An arginine on a helix stood out in the binding site, which otherwise consisted of largely hydrophobic strands and the loops around them. The target was a regulatory protein from Bacillales, or possibly one domain of it, and the binder was a nanobody. All structures and binding effects described here were computed rather than measured.

Target sequence: MTTLKIGHGNIVIAHRVLTIEEAATETVRRIMRKEQDENRLVDGTAGHKTRSLIFMNSGHVVASAIRKKTLIRRLKEKRSGKNKDGNHVDSE

Starting nanobody: DVQLQASGGGSVQAGGSLRLSCVASQNISSGYSLGWYRQVPGSQRERVALITGFFINYAGSVEGRFTISRDNAKNSIYLQMNNLKPEDSAVYYCRAERSREYWGQGTQVTVSS

A model of the two together, with the target as the first chain:
């Protein structure tokens, strides 16, 4: 099971991620409101500003305080099998 | 109703490890939010770890030391607790939630320095 860290102790299952979108657009804000009303929005921001939305194949949307660009890079590394290097970058 | 039986608690010295188990009376693989919580006397029950089919969360105080997992064939969830500290001492409860929430009876973890 490959995981993707999305900040503040929150983790998503990498292969269940369909797409990641930046939260700054009006269309994205409308989607956030709809998903919250239908109880499918998971708040992974710990109260910090939402910077990205992570769309899961379960139909849930996970909000993250991490930028889309960063999450996409992490996701590509997980799917390419280079996760080990990202796991031990420094003093470990 | 889902009945949950928690086990695996005990006494260990700081730096030690314990593995908690929670067995459900029925299948919990579909649609459940599963988790471990802990409580010391006089305080509110706090989330330790949560797992769904797509999402995992750890409290900041246990991130990197604790690992939640599940075994759908055994209707079970687990909490592997490594590098235990005295402040981890508490009664640990498992929880399962879908339309309703269900709680285990709890298992005591005591970490001595």
């Amino acid at each position: 099971m490959t995981t993707l860290k999305i900040g503040h102790g929150n983790i998503v299952i990498a292969h269940r991620v369909l797409t990641i979108e930046e939260a700054a657009t009006e269309t994205v804000r409308r989607i956030m409101r709809k998903e919250q009303d239908e109880n499918r929005l998971v708040d992974g921001t710990a109260g910090h500003k939402t910077r990205s939305l992570i769309f899961m194949n379960s139909g849930h949307v996970v909000a993250s305080a991490i930028r889309k660009k960063t999450l996409i890079r992490r996701l590509k590394e997980k799917r390419s099998g280079k996760n080990k290097d990202g796991n031990h970058v420094d003093s470990e | 109703d889902v009945q949950l039986q928690a086990s695996g608690g005990g006494s260990v010295q700081a730096g030690g490890s314990l593995r908690l188990s929670c067995v459900a009376s029925q299948n919990i693989s579909s649609g459940y939010s599963l988790g471990w919580y802990r409580q010391v006397p006089g305080s509110q029950r706090e989330r330790v770890a949560l797992i769904t089919g797509f999402f995992i969360n750890y409290a900041g105080s246990v991130e990197g030391r604790f690992t939640i997992s599940r075994d759908n064939a055994k209707n079970s969830i687990y909490l592997q607790m490594n590098n235990l500290k005295p402040e981890d001492s508490a009664v640990y409860y498992c929880r399962a939630e879908r339309s309703r929430e269900y709680w285990g009876q709890g298992t005591q973890v005591t970490v001595s320095s």

Residues were numbered sequentially along each chain, without an antibody scheme. In the starting model, CDR2 ran along a target strand, with the backbones of binder F54, I56 and Y58 hydrogen-bonded to those of target I13, I11 and G9. The target's arginine, R16, lay beside binder G53. Each variant was made by mutating the template, meaning the best nanobody up to that point.

The first variant combined I56N and Y58T, replacing residues whose side chains both rested on target I11. It was disfavored by the calculation. No reliable pose emerged, but smaller polar side chains plausibly covered the isoleucine less well.

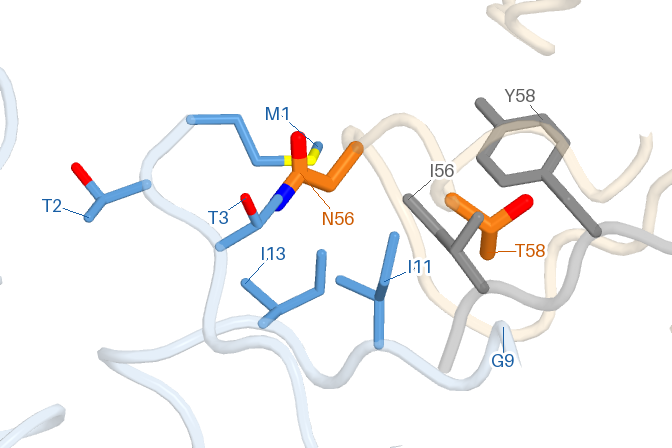
I56N and Y58T are overlaid on the earlier pose near target G9, I11 and I13, with old side chains in gray, new ones in orange and target residues in blue. Throughout, dashed lines are the polar contacts of just the one model drawn; the text goes by what most predictions agree on, which may be fewer bonds.

G53L and F54L changed the glycine whose backbone bonded to target R16 and the phenylalanine that lay against target V42, M56, H60 and V62. The pair came out behind in the prediction. The binder could not be placed with confidence, and the effects of the two leucines could not be separated.

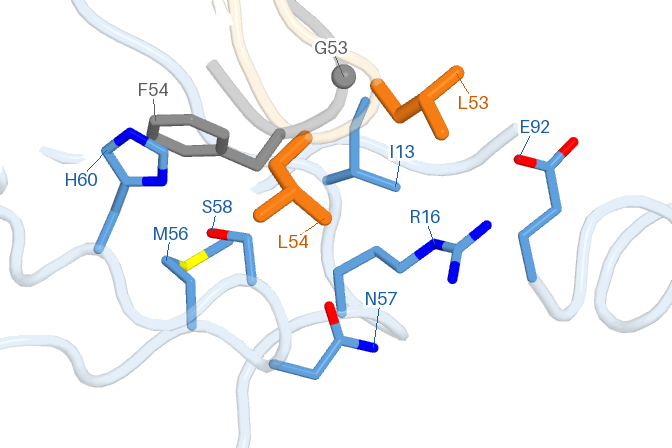
G53L and F54L are shown with target I13, R16, M56 and H60.

G53L was next paired with F54D, again altering the residues beside target R16 and the hydrophobic patch. This variant was predicted to be advantageous and became the template. The pose shifted: D54 kept the backbone bond to target I13, formed a salt bridge with R16 and hydrogen-bonded to S58, while binder F55 gained contact with target V12 and H60. Binder L53 only grazed the target. Since the preceding variant also carried L53, the difference between them pointed to the aspartate, whose charge complemented the arginine.

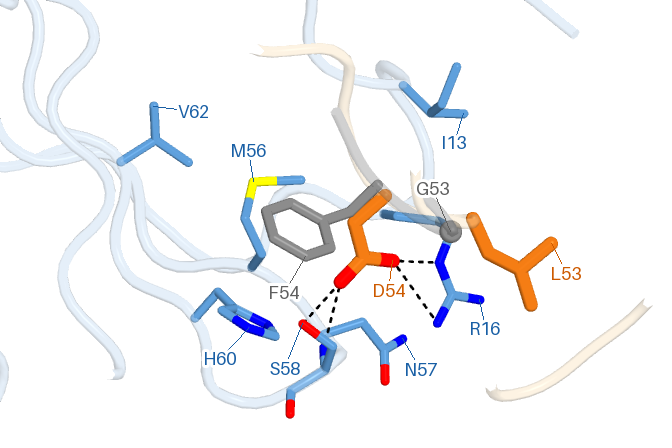
G53L and F54D are shown with target I13, R16, M56 and S58.

D54F and F55L removed that salt bridge and replaced the ring lying on target V12, V42, H60 and V62. The combination was predicted to be damaging. It gave no dependable pose; loss of the charge pair was a likely cause, although the leucine may have contributed.

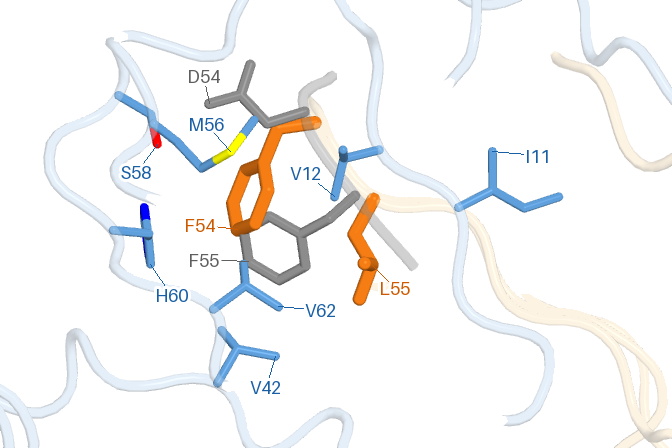
D54F and F55L appear beside target V12, V42, S58, H60 and V62.

L50F enlarged a binder residue that had no consistent contact with the target. It was strongly disfavored by the calculation. The model did not settle on a pose, and the template's contacts did not explain the result.

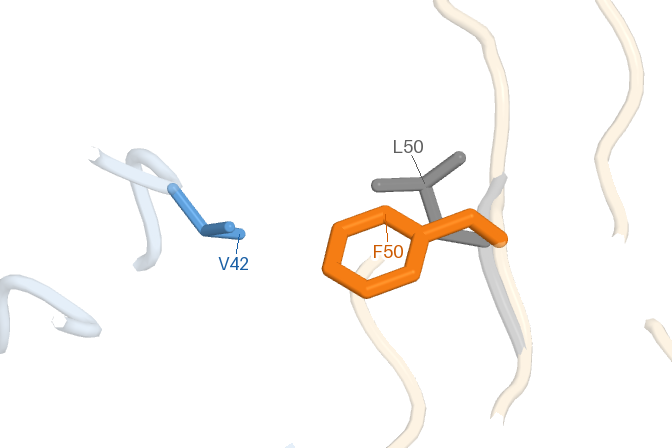
L50F is shown next to target V42.

F55Y added a hydroxyl to the ring on the hydrophobic patch, and N57T replaced a binder asparagine that touched target V42 and bonded to target N10 and the D43 backbone. Together they were predicted to be neutral, and the template was retained. The tyrosine touched the same residues as the phenylalanine. T57 lay against target N10 without the hydrogen bonds, a loss perhaps offset by renewed packing of binder I56 on target I11.

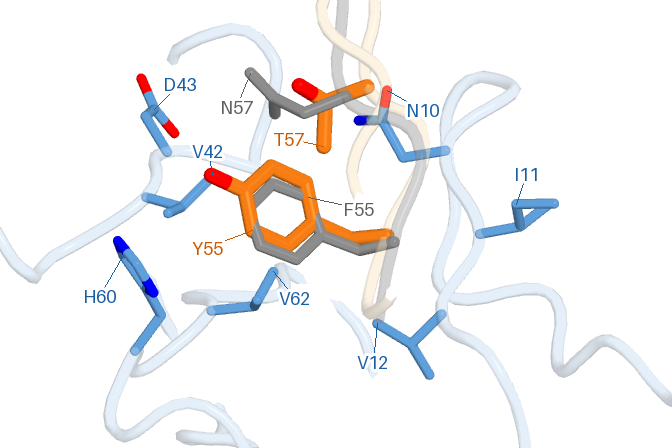
F55Y and N57T are shown with target N10, V12, V42, D43 and V62.

L53D and I56W changed a leucine that brushed target I13 and R16 and an isoleucine that made only a backbone bond to target I11. The variant came out ahead in the prediction, and both mutations were carried forward. W56 kept the backbone bond and spread over target I11 and I13, whereas binder D53 remained peripheral. The broad indole probably buried more hydrophobic surface, though an additional negative charge near the arginine may also have helped.

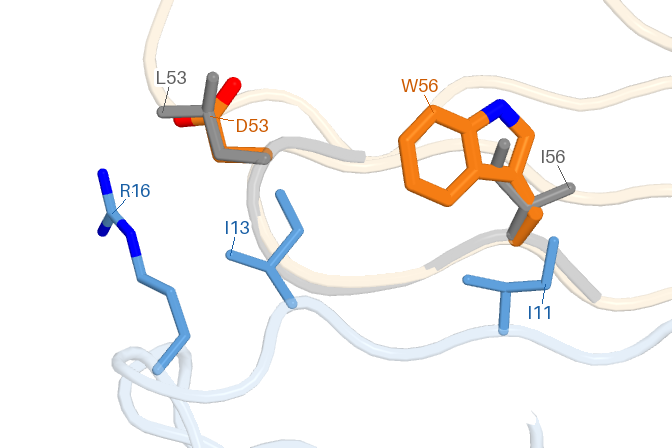
L53D and I56W appear with target I11, I13 and R16.

D54Q and Y58N replaced the partner of target R16 and S58 and a tyrosine whose backbone now bonded to target N10. They were predicted to be highly deleterious. No reliable pose was obtained. Glutamine's lack of charge offered one explanation, and removal of the aromatic ring another.

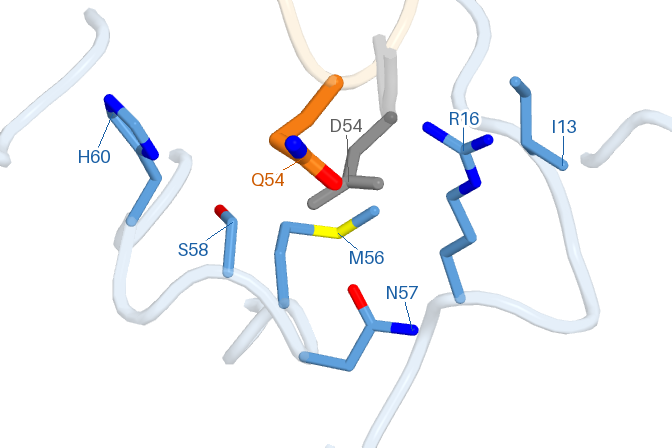
D54Q is shown with target I13, R16, M56 and S58.

D54E and Y58R altered the same contacts with target R16, S58 and N10, this time keeping the acid at position 54. This variant fell far behind in the prediction. Its placement was also uncertain. Glutamate may have been too long for the space between R16 and S58, but the new binder arginine could equally have been responsible.

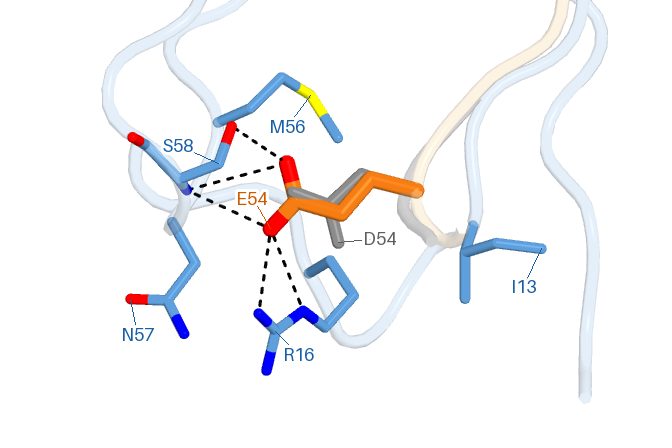
D54E is shown with target I13, R16, M56 and S58.

F55I exchanged the ring on target V12, V42, H60 and V62 for a branched aliphatic side chain. The mutation was strongly favored by the calculation and entered the template. I55 touched target M56 in place of V12 and kept the other contacts, while binder D54 gained packing on target I13 and lost its bond to the S58 backbone. Isoleucine probably matched the shape of the patch better, letting the neighboring backbone settle against the strand.

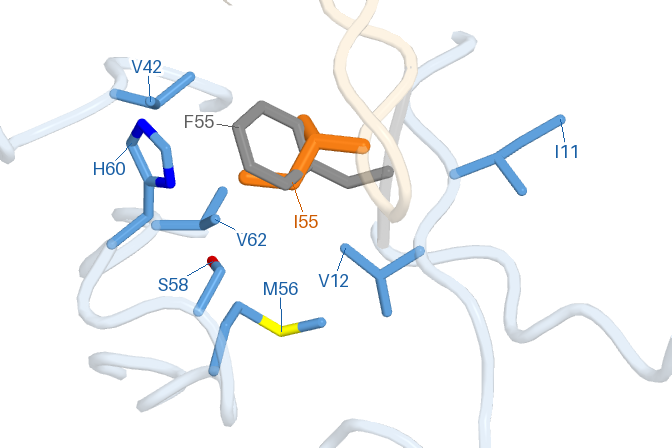
F55I appears among target V12, V42, M56, H60 and V62.

D54F was then made alone, removing the carboxylate that engaged target R16 and S58. It was predicted to be deleterious. The phenylalanine preserved the backbone bond to target I13 and lay against I13, R16 and S58, but the salt bridge and the hydrogen bond to serine were gone. Packing apparently could not replace these polar interactions.

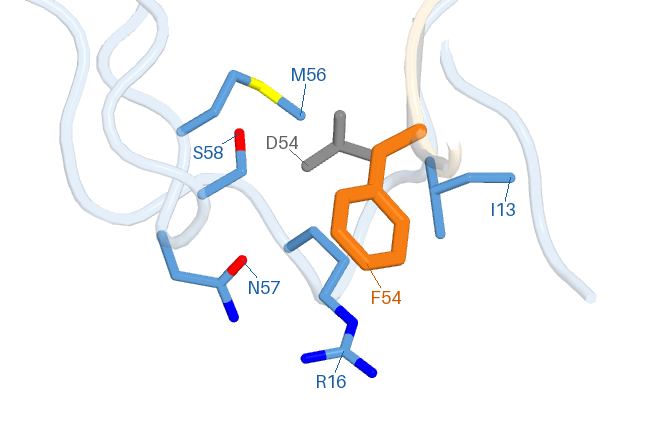
D54F is shown with target I13, R16 and S58.

I55V shortened the side chain on target V42, M56, H60 and V62, and N57L removed the binder amide that bonded to target N10 and D43. The calculation strongly disfavored the pair. V55 reached target V12 but lost V42 and H60, and binder L57 touched target N10 and V42 without hydrogen bonding. Because position 57 had earlier lost its bonds in a neutral variant, poorer filling of the patch seemed the likelier cause, although neither mutation was tested alone.

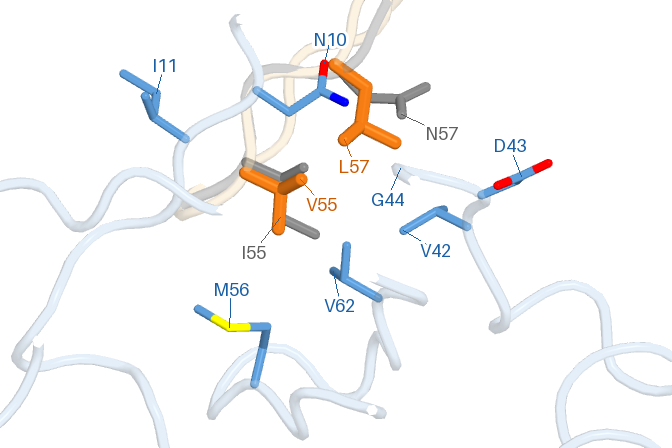
I55V and N57L appear with target N10, V42, D43, M56 and V62.

E97G, in CDR3, removed a side chain that only skimmed target N39. It was predicted to be tolerated, with no clear gain, and was not kept. The glycine made no lasting contact, suggesting that the glutamate had contributed little to the interface.

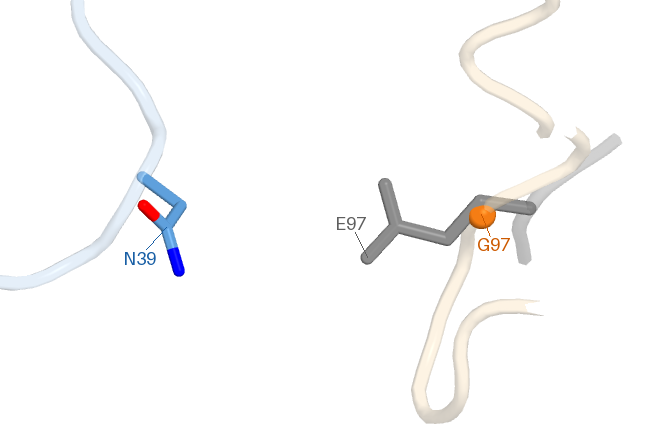
E97G is shown beside target N39.

D53G and D54N removed two adjacent acids, one lightly touching target I13 and the other paired with target R16. The variant was predicted to be severely damaging. No pose could be assigned confidently. As asparagine is close to aspartate in size, the result was consistent with a need for negative charge, though added flexibility from glycine may also have mattered.

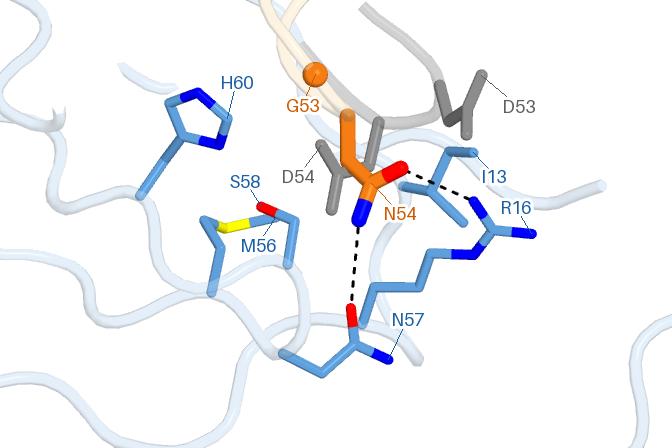
D53G and D54N are shown with target I13, R16 and S58.

L50D and W56Q placed polar groups where the leucine now rested on target V42 and the tryptophan covered target M1, I11 and I13. They came out far behind in the prediction. The complex was poorly defined, presumably because neither replacement suited these nonpolar surfaces.

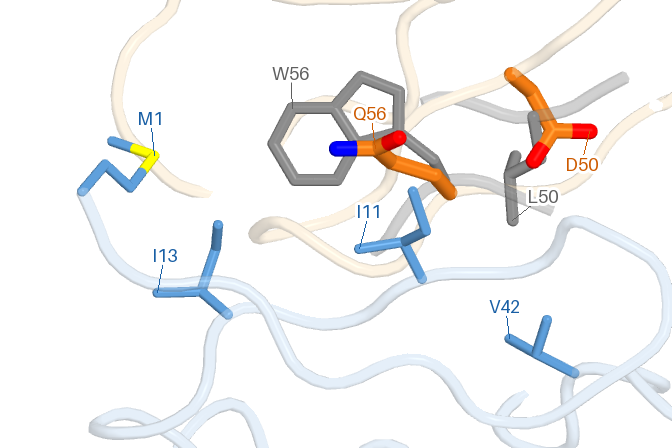
L50D and W56Q appear with target M1, I11, I13 and V42.

L50V and W56T put smaller, β-branched residues at the same contacts with target V42, M1, I11 and I13. This pair was also strongly disfavored by the calculation. There was no trustworthy pose to inspect, but the shorter side chains may have failed to reach their partners.

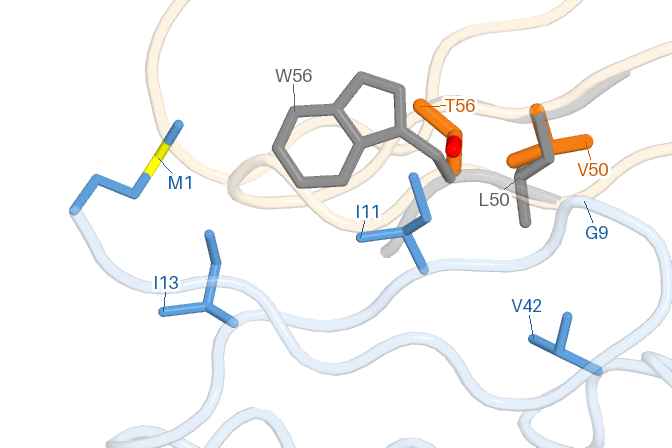
L50V and W56T are overlaid on the earlier pose near target M1, I11, I13 and V42.

T52Q and D53L changed residues in only marginal contact with target H60 and I13, respectively. The combination was predicted to be highly deleterious. It yielded no reliable pose, and such slight contacts did not explain the effect. Leucine had occupied position 53 in an earlier template, which cast some suspicion on the glutamine without excluding the lost charge.

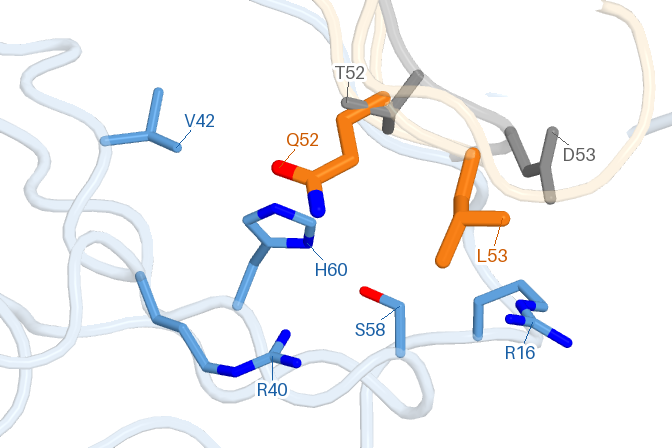
T52Q and D53L are overlaid on the earlier pose near target R16, S58 and H60.

W56I and E97Q replaced the indole on target M1, I11 and I13 and the glutamate at the edge of target N39. The variant came out far behind in the prediction. I56 retained only the backbone bond to target I11, while binder Q97 still skimmed target N39. Since removing the glutamate had been tolerated before, the lost tryptophan packing was the probable cause.

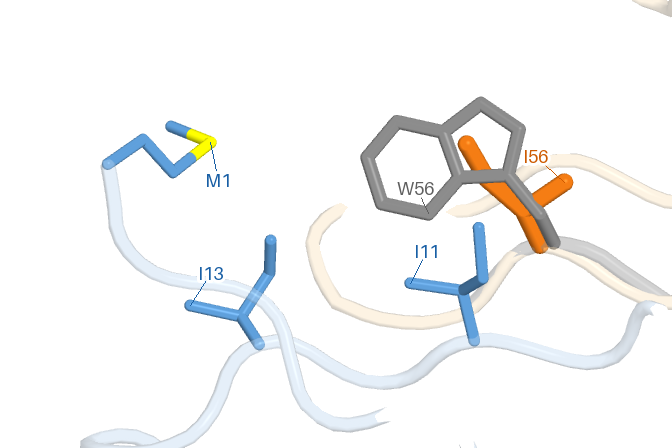
W56I is shown with target M1, I11 and I13.

The best design was the template established by F55I, which differed from the start by G53D, F54D, F55I and I56W. It came out far ahead of the starting nanobody in the prediction, and its interface was modelled with confidence.

Final nanobody: DVQLQASGGGSVQAGGSLRLSCVASQNISSGYSLGWYRQVPGSQRERVALITDDIWNYAGSVEGRFTISRDNAKNSIYLQMNNLKPEDSAVYYCRAERSREYWGQGTQVTVSS

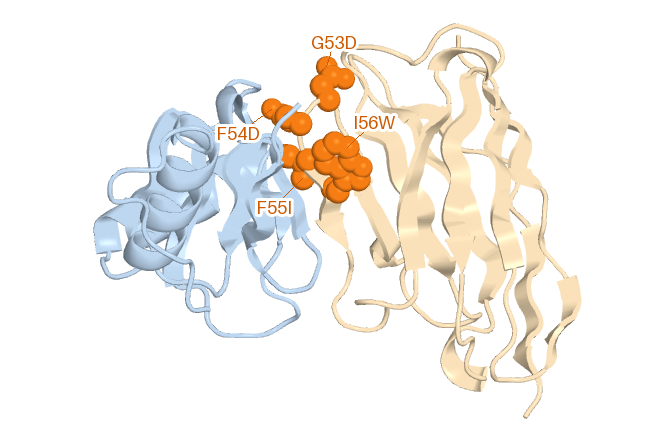
The whole final complex is shown with the target in pale blue, the binder in pale orange and the side chains changed by G53D, F54D, F55I and I56W as orange spheres.

For this target, the predictions favored a CDR2 whose backbone paired with target I11 and I13, with binder positions 54 to 56 carrying the interface. They favored aspartate at 54 to engage target R16 and S58, isoleucine at 55 to fit the patch formed by target V42, M56, H60 and V62, and tryptophan at 56 to cover target M1, I11 and I13. Around this core, binder L50 rested on target V42, binder N57 and Y58 bonded to target N10, and framework E63 bonded to target H8. Aspartate at 53 was retained, although its own contribution was never isolated. The calculation disfavored phenylalanine in place of L50 or D54. On the less direct evidence of paired mutations, it also argued against neutralizing or lengthening the acid at 54, shortening the isoleucine at 55, or placing a smaller or polar side chain at 56.